# Designing a minibinder for Immunity protein 53

The target is Immunity protein 53 from Actinomycetes.

Target sequence: MTSNGAEATEQGWDAPWYRVRTERFQASFLPSADEPLDAVCNVDVEVRLTADESRWSATVFTLAEVERLMEKDSRTGESLSGRYFWCSDGLIVRDAGIDNITNVLTGLLDCGDFTQVLQRLDDD

Starting binder: GPGFNVPVKEPTYEEAVELVKEGLEERGYDAKGLEFEDKLKELVSKNPLNAYIYMSKGEEVASAAYKKSSEEIVIYLTPAIEELKLN

Co-folded model of the target and the binder:
Amino acid sequence: MTSNGAEATEQGWDAPWYRVRTERFQASFLPSADEPLDAVCNVDVEVRLTADESRWSATVFTLAEVERLMEKDSRTGESLSGRYFWCSDGLIVRDAGIDNITNVLTGLLDCGDFTQVLQRLDDD
Amino acid sequence: GPGFNVPVKEPTYEEAVELVKEGLEERGYDAKGLEFEDKLKELVSKNPLNAYIYMSKGEEVASAAYKKSSEEIVIYLTPAIEELKLN
Repeated sequence: MTSNGAEATEQGWDAPWYRVRTERFQASFLPSADEPLDAVCNVDVEVRLTADESRWSATVFTLAEVERLMEKDSRTGESLSGRYFWCSDGLIVRDAGIDNITNVLTGLLDCGDFTQVLQRLDDD
Repeated sequence: GPGFNVPVKEPTYEEAVELVKEGLEERGYDAKGLEFEDKLKELVSKNPLNAYIYMSKGEEVASAAYKKSSEEIVIYLTPAIEELKLN
């Protein structure tokens, strides 16, 4: 049994951010201009947890987007001509879209992995 | 929302501002009188997300940020930008 979409209590644009609030967090996404939200496959996100106001980051990619980036690097010469991919706060998800990523974030909190998967941001 | 993206790798703040102005001019807007306002938004990470708010005569006409994940400046336009349309 999974819960999705229904846990968001509020969402909308606060340009340049798209923000999603649930009971447990606010996620701020930075999608590209004119990108359909249900097709987002490469996005910076900052998450603020309601419980303690701690802040966390991830750079979310779909697996297909990682492949596309490595192929691009093979043509430009970057990253040893695409022989590796590395992103320090990277998180790969199976399906695109802001709703899916929000559900993944919720699931990470449910299973207790959130603080191991996302990168803690310092306050200052 | 209406906007555009400018591919660029690791721009300085000054380079980003210039690229935004050039992008606006390419799209028919007079960017000469734009004043930039660097507001601290709700605790934005200093590493991956920076926001730049562009103002004209006290009205917000655009907002911009650097999107590290796709190496581009993302720019969103407000309706007020139409006041800068060139003839």

All structures and binding effects here are computed estimates, untested by experiment.

## The binder's strands

What does D30->S/L43->G/Y76->R do to the starting binder?

Prediction: It is predicted to bind more tightly and becomes the running best. Like the tyrosine, binder R76 lies against target W13, A15 and P16 and hydrogen-bonds to the P31 and S32 backbone, though it gives up target A33. The backbone bond to target R55 passes from binder position 43 to V44, while position 30 makes no steady contact. No single substitution can be credited.

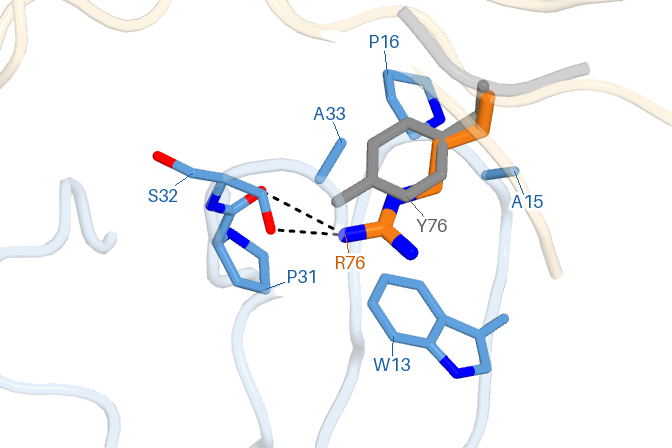
Y76->R beside target W13, A15, P16 and S32, with the old side chain gray, the new one orange and the target blue. Throughout, dashed lines are the polar contacts of just the one model drawn; the text goes by what most predictions agree on, which may be fewer bonds.

How does N5->E/Y54->R fare?

Prediction: Binding is predicted to be far worse. On the binder's first strand, E5 keeps the asparagine's contacts with target A33 but not S32, and binder K67 loses its salt bridge to target E35. Position 54 stays off the interface. A new carboxylate may suit this acidic target loop poorly.

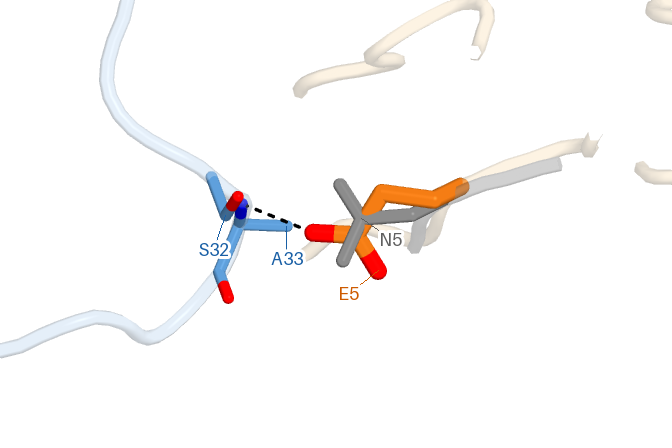
N5->E next to target S32 and A33.

What follows from V44->I/K67->F?

Prediction: The variant underperforms badly in silico, with no reliable pose. Binder V44 bonds through its backbone, which isoleucine could also do. Binder K67, however, rests on target L30, hydrogen-bonds to S32 and N42, and pairs with E35. Phenylalanine cannot supply those polar contacts, making it the likelier cause.

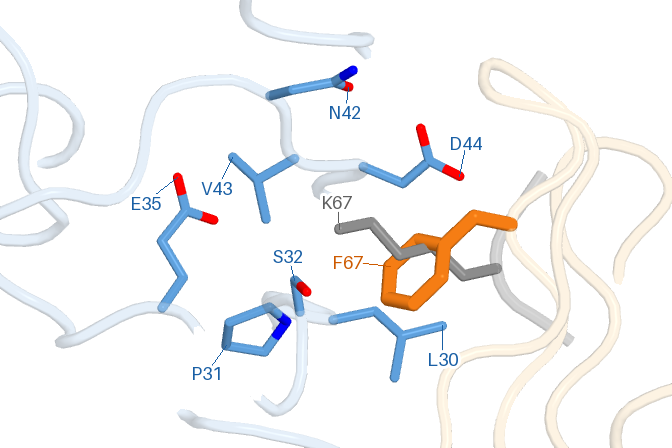
K67->F among target L30, S32, E35 and N42.

Does K41->I/S63->K alter binding?

Prediction: It is predicted to diminish binding. Binder K41 pairs with target D14, and both K41 and S63 hydrogen-bond to the target A15 backbone. I41 and K63 instead lean on target W17 and P16, respectively. The new packing apparently does not repay the lost polar bonds.

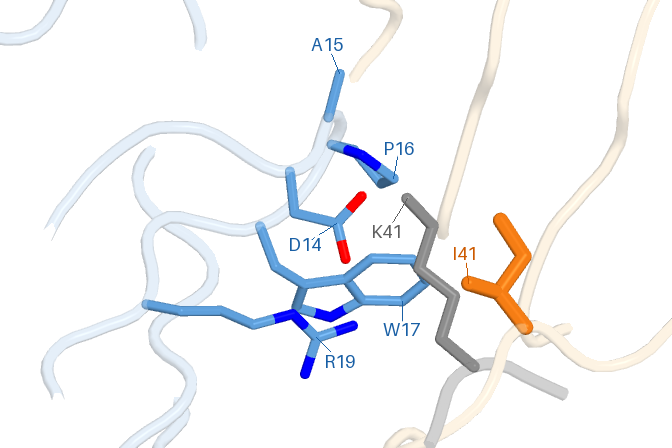
K41->I near target D14, A15 and W17.

What is the effect of F4->P/A64->E/R76->A?

Prediction: Much weaker binding is predicted, and the binder cannot be placed with confidence. Alanine is too short to reproduce binder R76's contacts around target W13 and P16. Binder F4 and A64 only graze the target, but both sit in strands, where proline especially could disturb the fold.

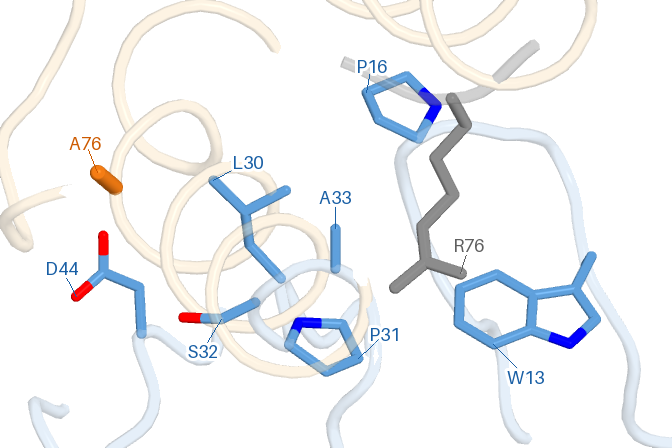
R76->A overlaid on the earlier pose, near target W13, P16 and S32.

## The binder's loops and neighboring strands

How does K41->E/S45->R/S69->A compare with the running best?

Prediction: It underperforms in silico. Binder E41 pairs with target R19 instead of D14, and binder R45 trades a backbone bond to target E46 for packing on L121 and D124. Binder A69 touches target F61 but lacks the hydroxyl that bonds to N42 and D44, a plausible cost on such a polar patch.

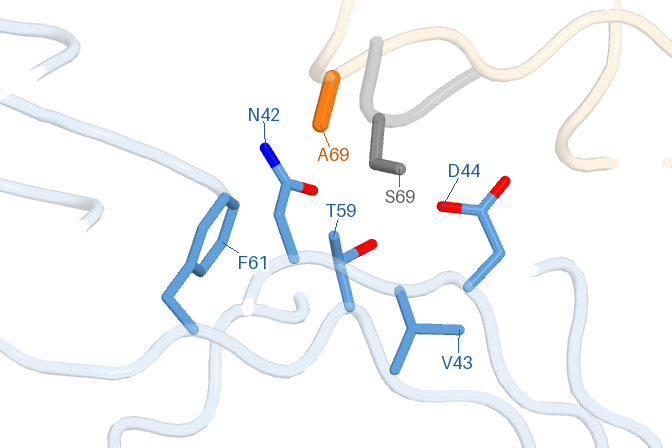
S69->A beside target N42, D44 and F61.

What happens with K41->S/A65->D/E72->R?

Prediction: This variant is predicted to bind far worse and yields no dependable complex. Binder A65 nestles against target P16, W17 and L30, where aspartate would probably bury a charge. The other substitutions endanger binder K41's salt bridge to target D14 and binder E72's hydrogen bond to target S32.

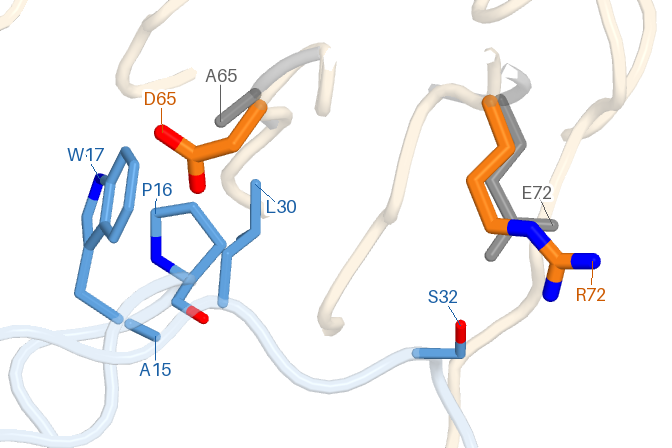
E72->R and A65->D on the earlier pose, with target P16, W17, L30 and S32.

Where does N5->L/S45->W/S63->L lead?

Prediction: It is predicted to diminish binding sharply, leaving the pose uncertain. In the running best, binder N5, S45 and S63 hydrogen-bond to target A33, E46 and A15, respectively. Leucine has no polar group to offer, and the larger side chains may crowd the interface.

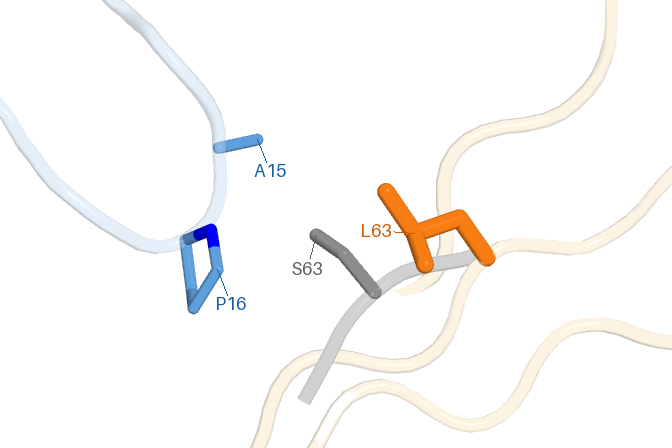
S63->L on the earlier pose, beside target A15 and P16.

And K41->N/S45->W/I75->H?

Prediction: Far weaker binding is predicted, with no trustworthy pose. Asparagine removes the charge that binder K41 presents to target D14, while binder I75 only brushes target A33. W45 recurs from the previous variant, which casts suspicion on it without isolating it.

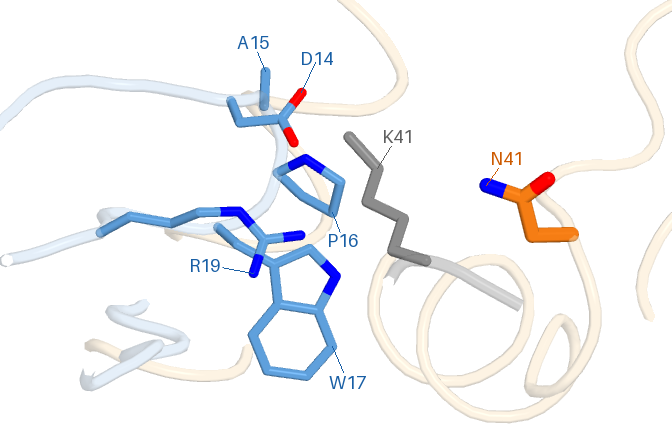
K41->N on the earlier pose, near target D14, A15 and R19.

What does G43->N/V44->L change?

Prediction: Predicted binding is about the same, so the running best stays. Binder N43 makes no steady contact where glycine made only faint ones. Binder L44 packs against target R55 in place of a backbone hydrogen bond, perhaps an even exchange.

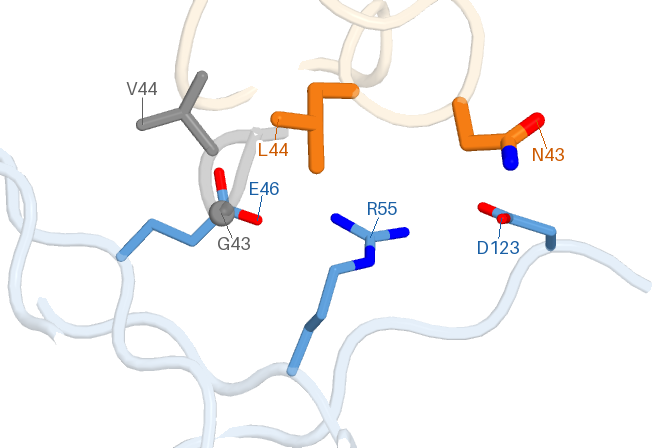
V44->L and G43->N near target E46 and R55, with the old binder laid onto the new pose.

How does the binder respond to E42->A/A65->I/R76->H?

Prediction: It underperforms heavily in silico, and no convincing pose emerges. Binder A42 cannot keep the salt bridge to target R48, I65 may be too bulky against target W17 and L30, and H76 lacks arginine's reach. Any of these could contribute.

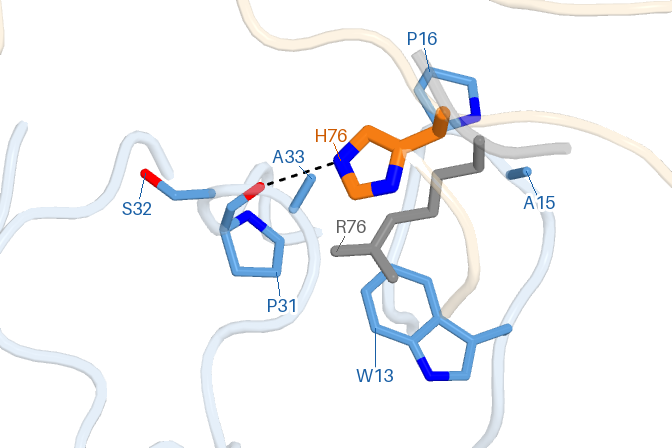
R76->H beside target W13, P16, P31 and S32.

What comes of V44->G/P79->E?

Prediction: The pair is predicted to boost binding and is carried forward. Binder G44 loses the backbone bond to target R55 and only skims W17 and E46, while position 79 stays off the interface. Binder K39 and N50 gain hydrogen bonds to target A15 and W17, respectively, although K39 also nears the like charge of target R19. A more flexible loop may let these neighbors settle.

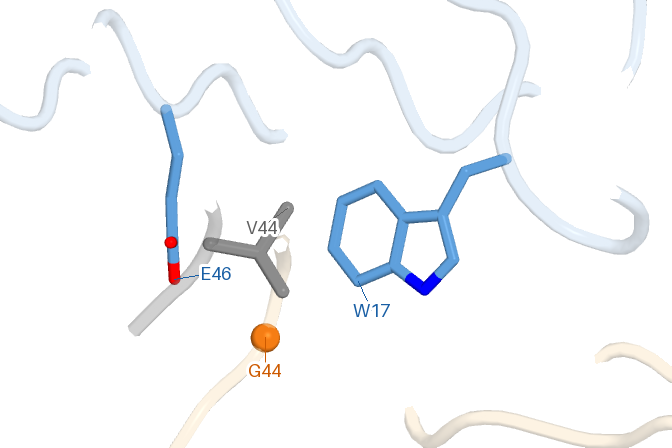
V44->G near target W17 and E46, with the old binder laid onto the new pose.

## Around binder positions 43 and 70

How does N5->T/G43->L/R76->Y perform?

Prediction: It is predicted to bind much more weakly. The pose shifts, binder T5 loses hold of target S32 and A33, and L43 lacks the backbone bond that G43 now makes to target E46. Binder Y76 still lies on target W13 and P16. Since two substitutions restore starting residues, part of the loss may simply undo the first variant's gain.

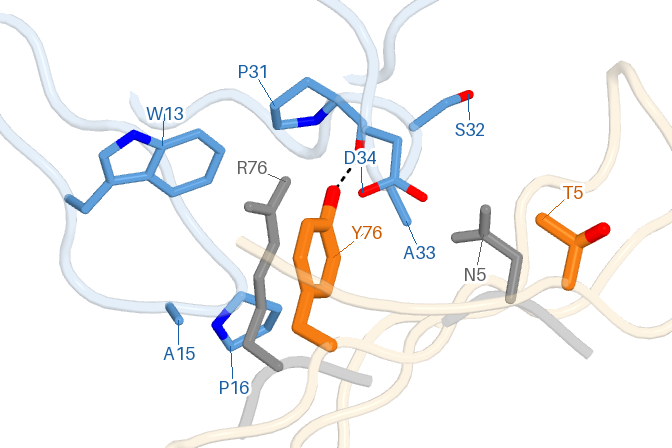
R76->Y and N5->T with target W13, P16, S32 and A33.

What about G43->L/S70->T?

Prediction: Worse binding is predicted. Binder L43 presses on target W17 and E46, replacing glycine's backbone bond, and binder T70 packs against target N42, which serine hardly reaches. Meanwhile, binder K68 loses its links to target T59 and D89.

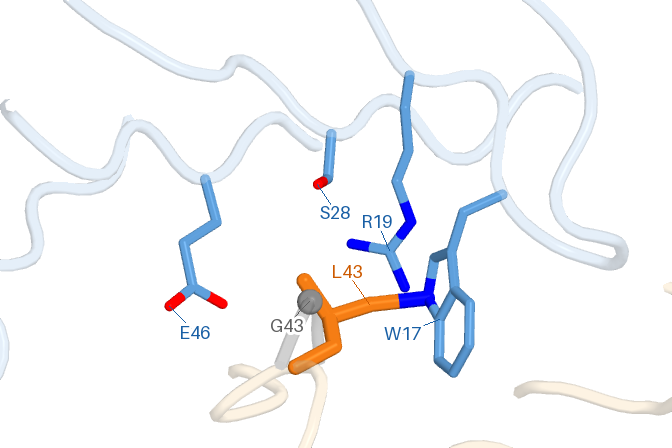
G43->L among target W17, R19, S28 and E46.

What results from M55->N/K57->E/S70->T?

Prediction: The variant outperforms the running best in silico and replaces it. Binder T70 again meets target N42, suggesting that L43 is the liability in the previous variant. Binder positions 55 and 57 have no steady target contact before or after, so contacts cannot explain any share they have in the gain.

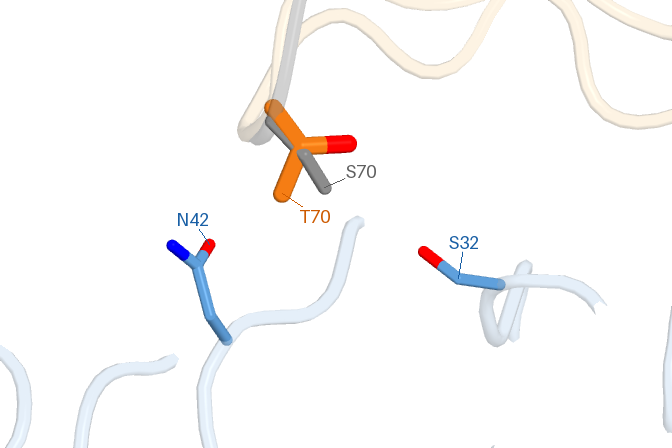
S70->T beside target S32 and N42.

Does N5->S/G43->K make a difference?

Prediction: It is predicted to bind far worse. Binder K43 keeps the backbone bond that glycine now makes to target R55, but S5 loses asparagine's hydrogen bond to target A33. Binder K67 also loses its polar links to target S32 and E35, pointing to a loosened grip on that loop.

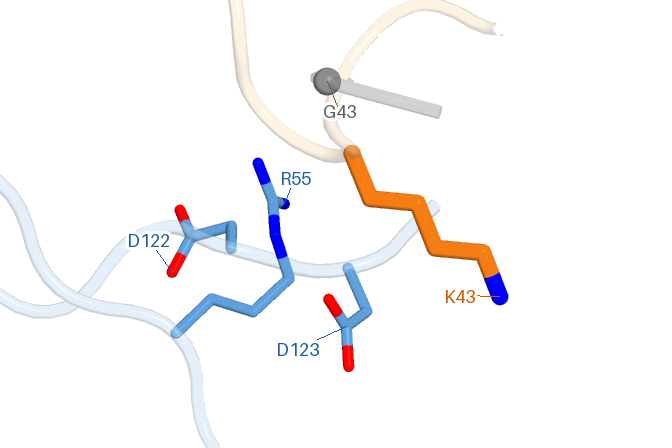
G43->K near target R55, D122 and D123, with the old binder laid onto the new pose.

How does G43->S/A65->E/E72->D turn out?

Prediction: It is predicted to diminish binding greatly, and its placement is unresolved. Binder E65 would push a charge against target W17 and L30, echoing the aspartate variant. Binder D72 may fall short of target S32, and S43 may restrict the loop.

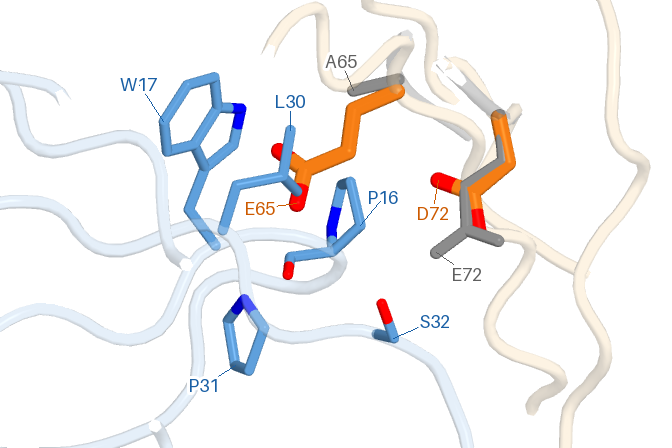
A65->E and E72->D on the earlier pose, with target W17, L30 and S32.

## The whole interface

The best design combines D30->S/L43->G/Y76->R, V44->G/P79->E and M55->N/K57->E/S70->T. It is predicted to bind far better than the start, with a confidently modeled interface.

Final binder: GPGFNVPVKEPTYEEAVELVKEGLEERGYSAKGLEFEDKLKEGGSKNPLNAYIYNSEGEEVASAAYKKSTEEIVIRLTEAIEELKLN

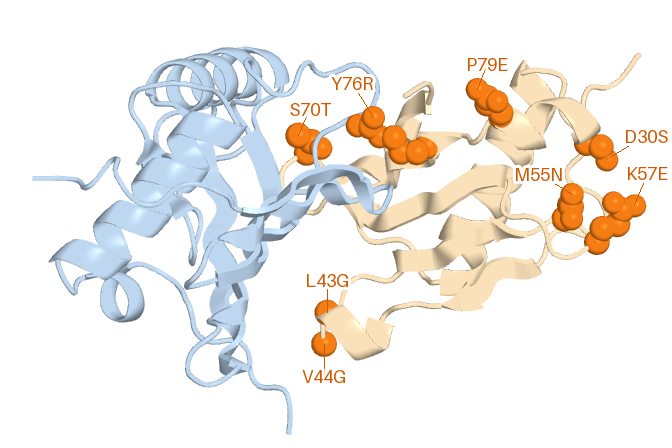
The final complex, with the target pale blue, the binder pale orange and side chains that differ from the start as orange spheres.

The predictions favor a binder that meets the target's nonpolar patch closely and surrounds it with polar bonds. Binder A65 offers a small nonpolar side chain to target W17 and L30, while the long R76 covers target W13 and P16 and reaches the S32 backbone. Binder K67 and K68 supply positive charges for target E35 and D89. The short polar side chains of binder N5, S63 and S69 bond to target A33, A15 and the N42/D44 patch, respectively. Glycine appears to suit binder positions 43 and 44, and threonine fits at 70.

The predictions disfavor charge or bulk at binder position 65, large residues at 45 and 63, phenylalanine at 67, alanine or histidine at 76, and replacing N5 or K41. Because every variant combines substitutions, these preferences remain inferences.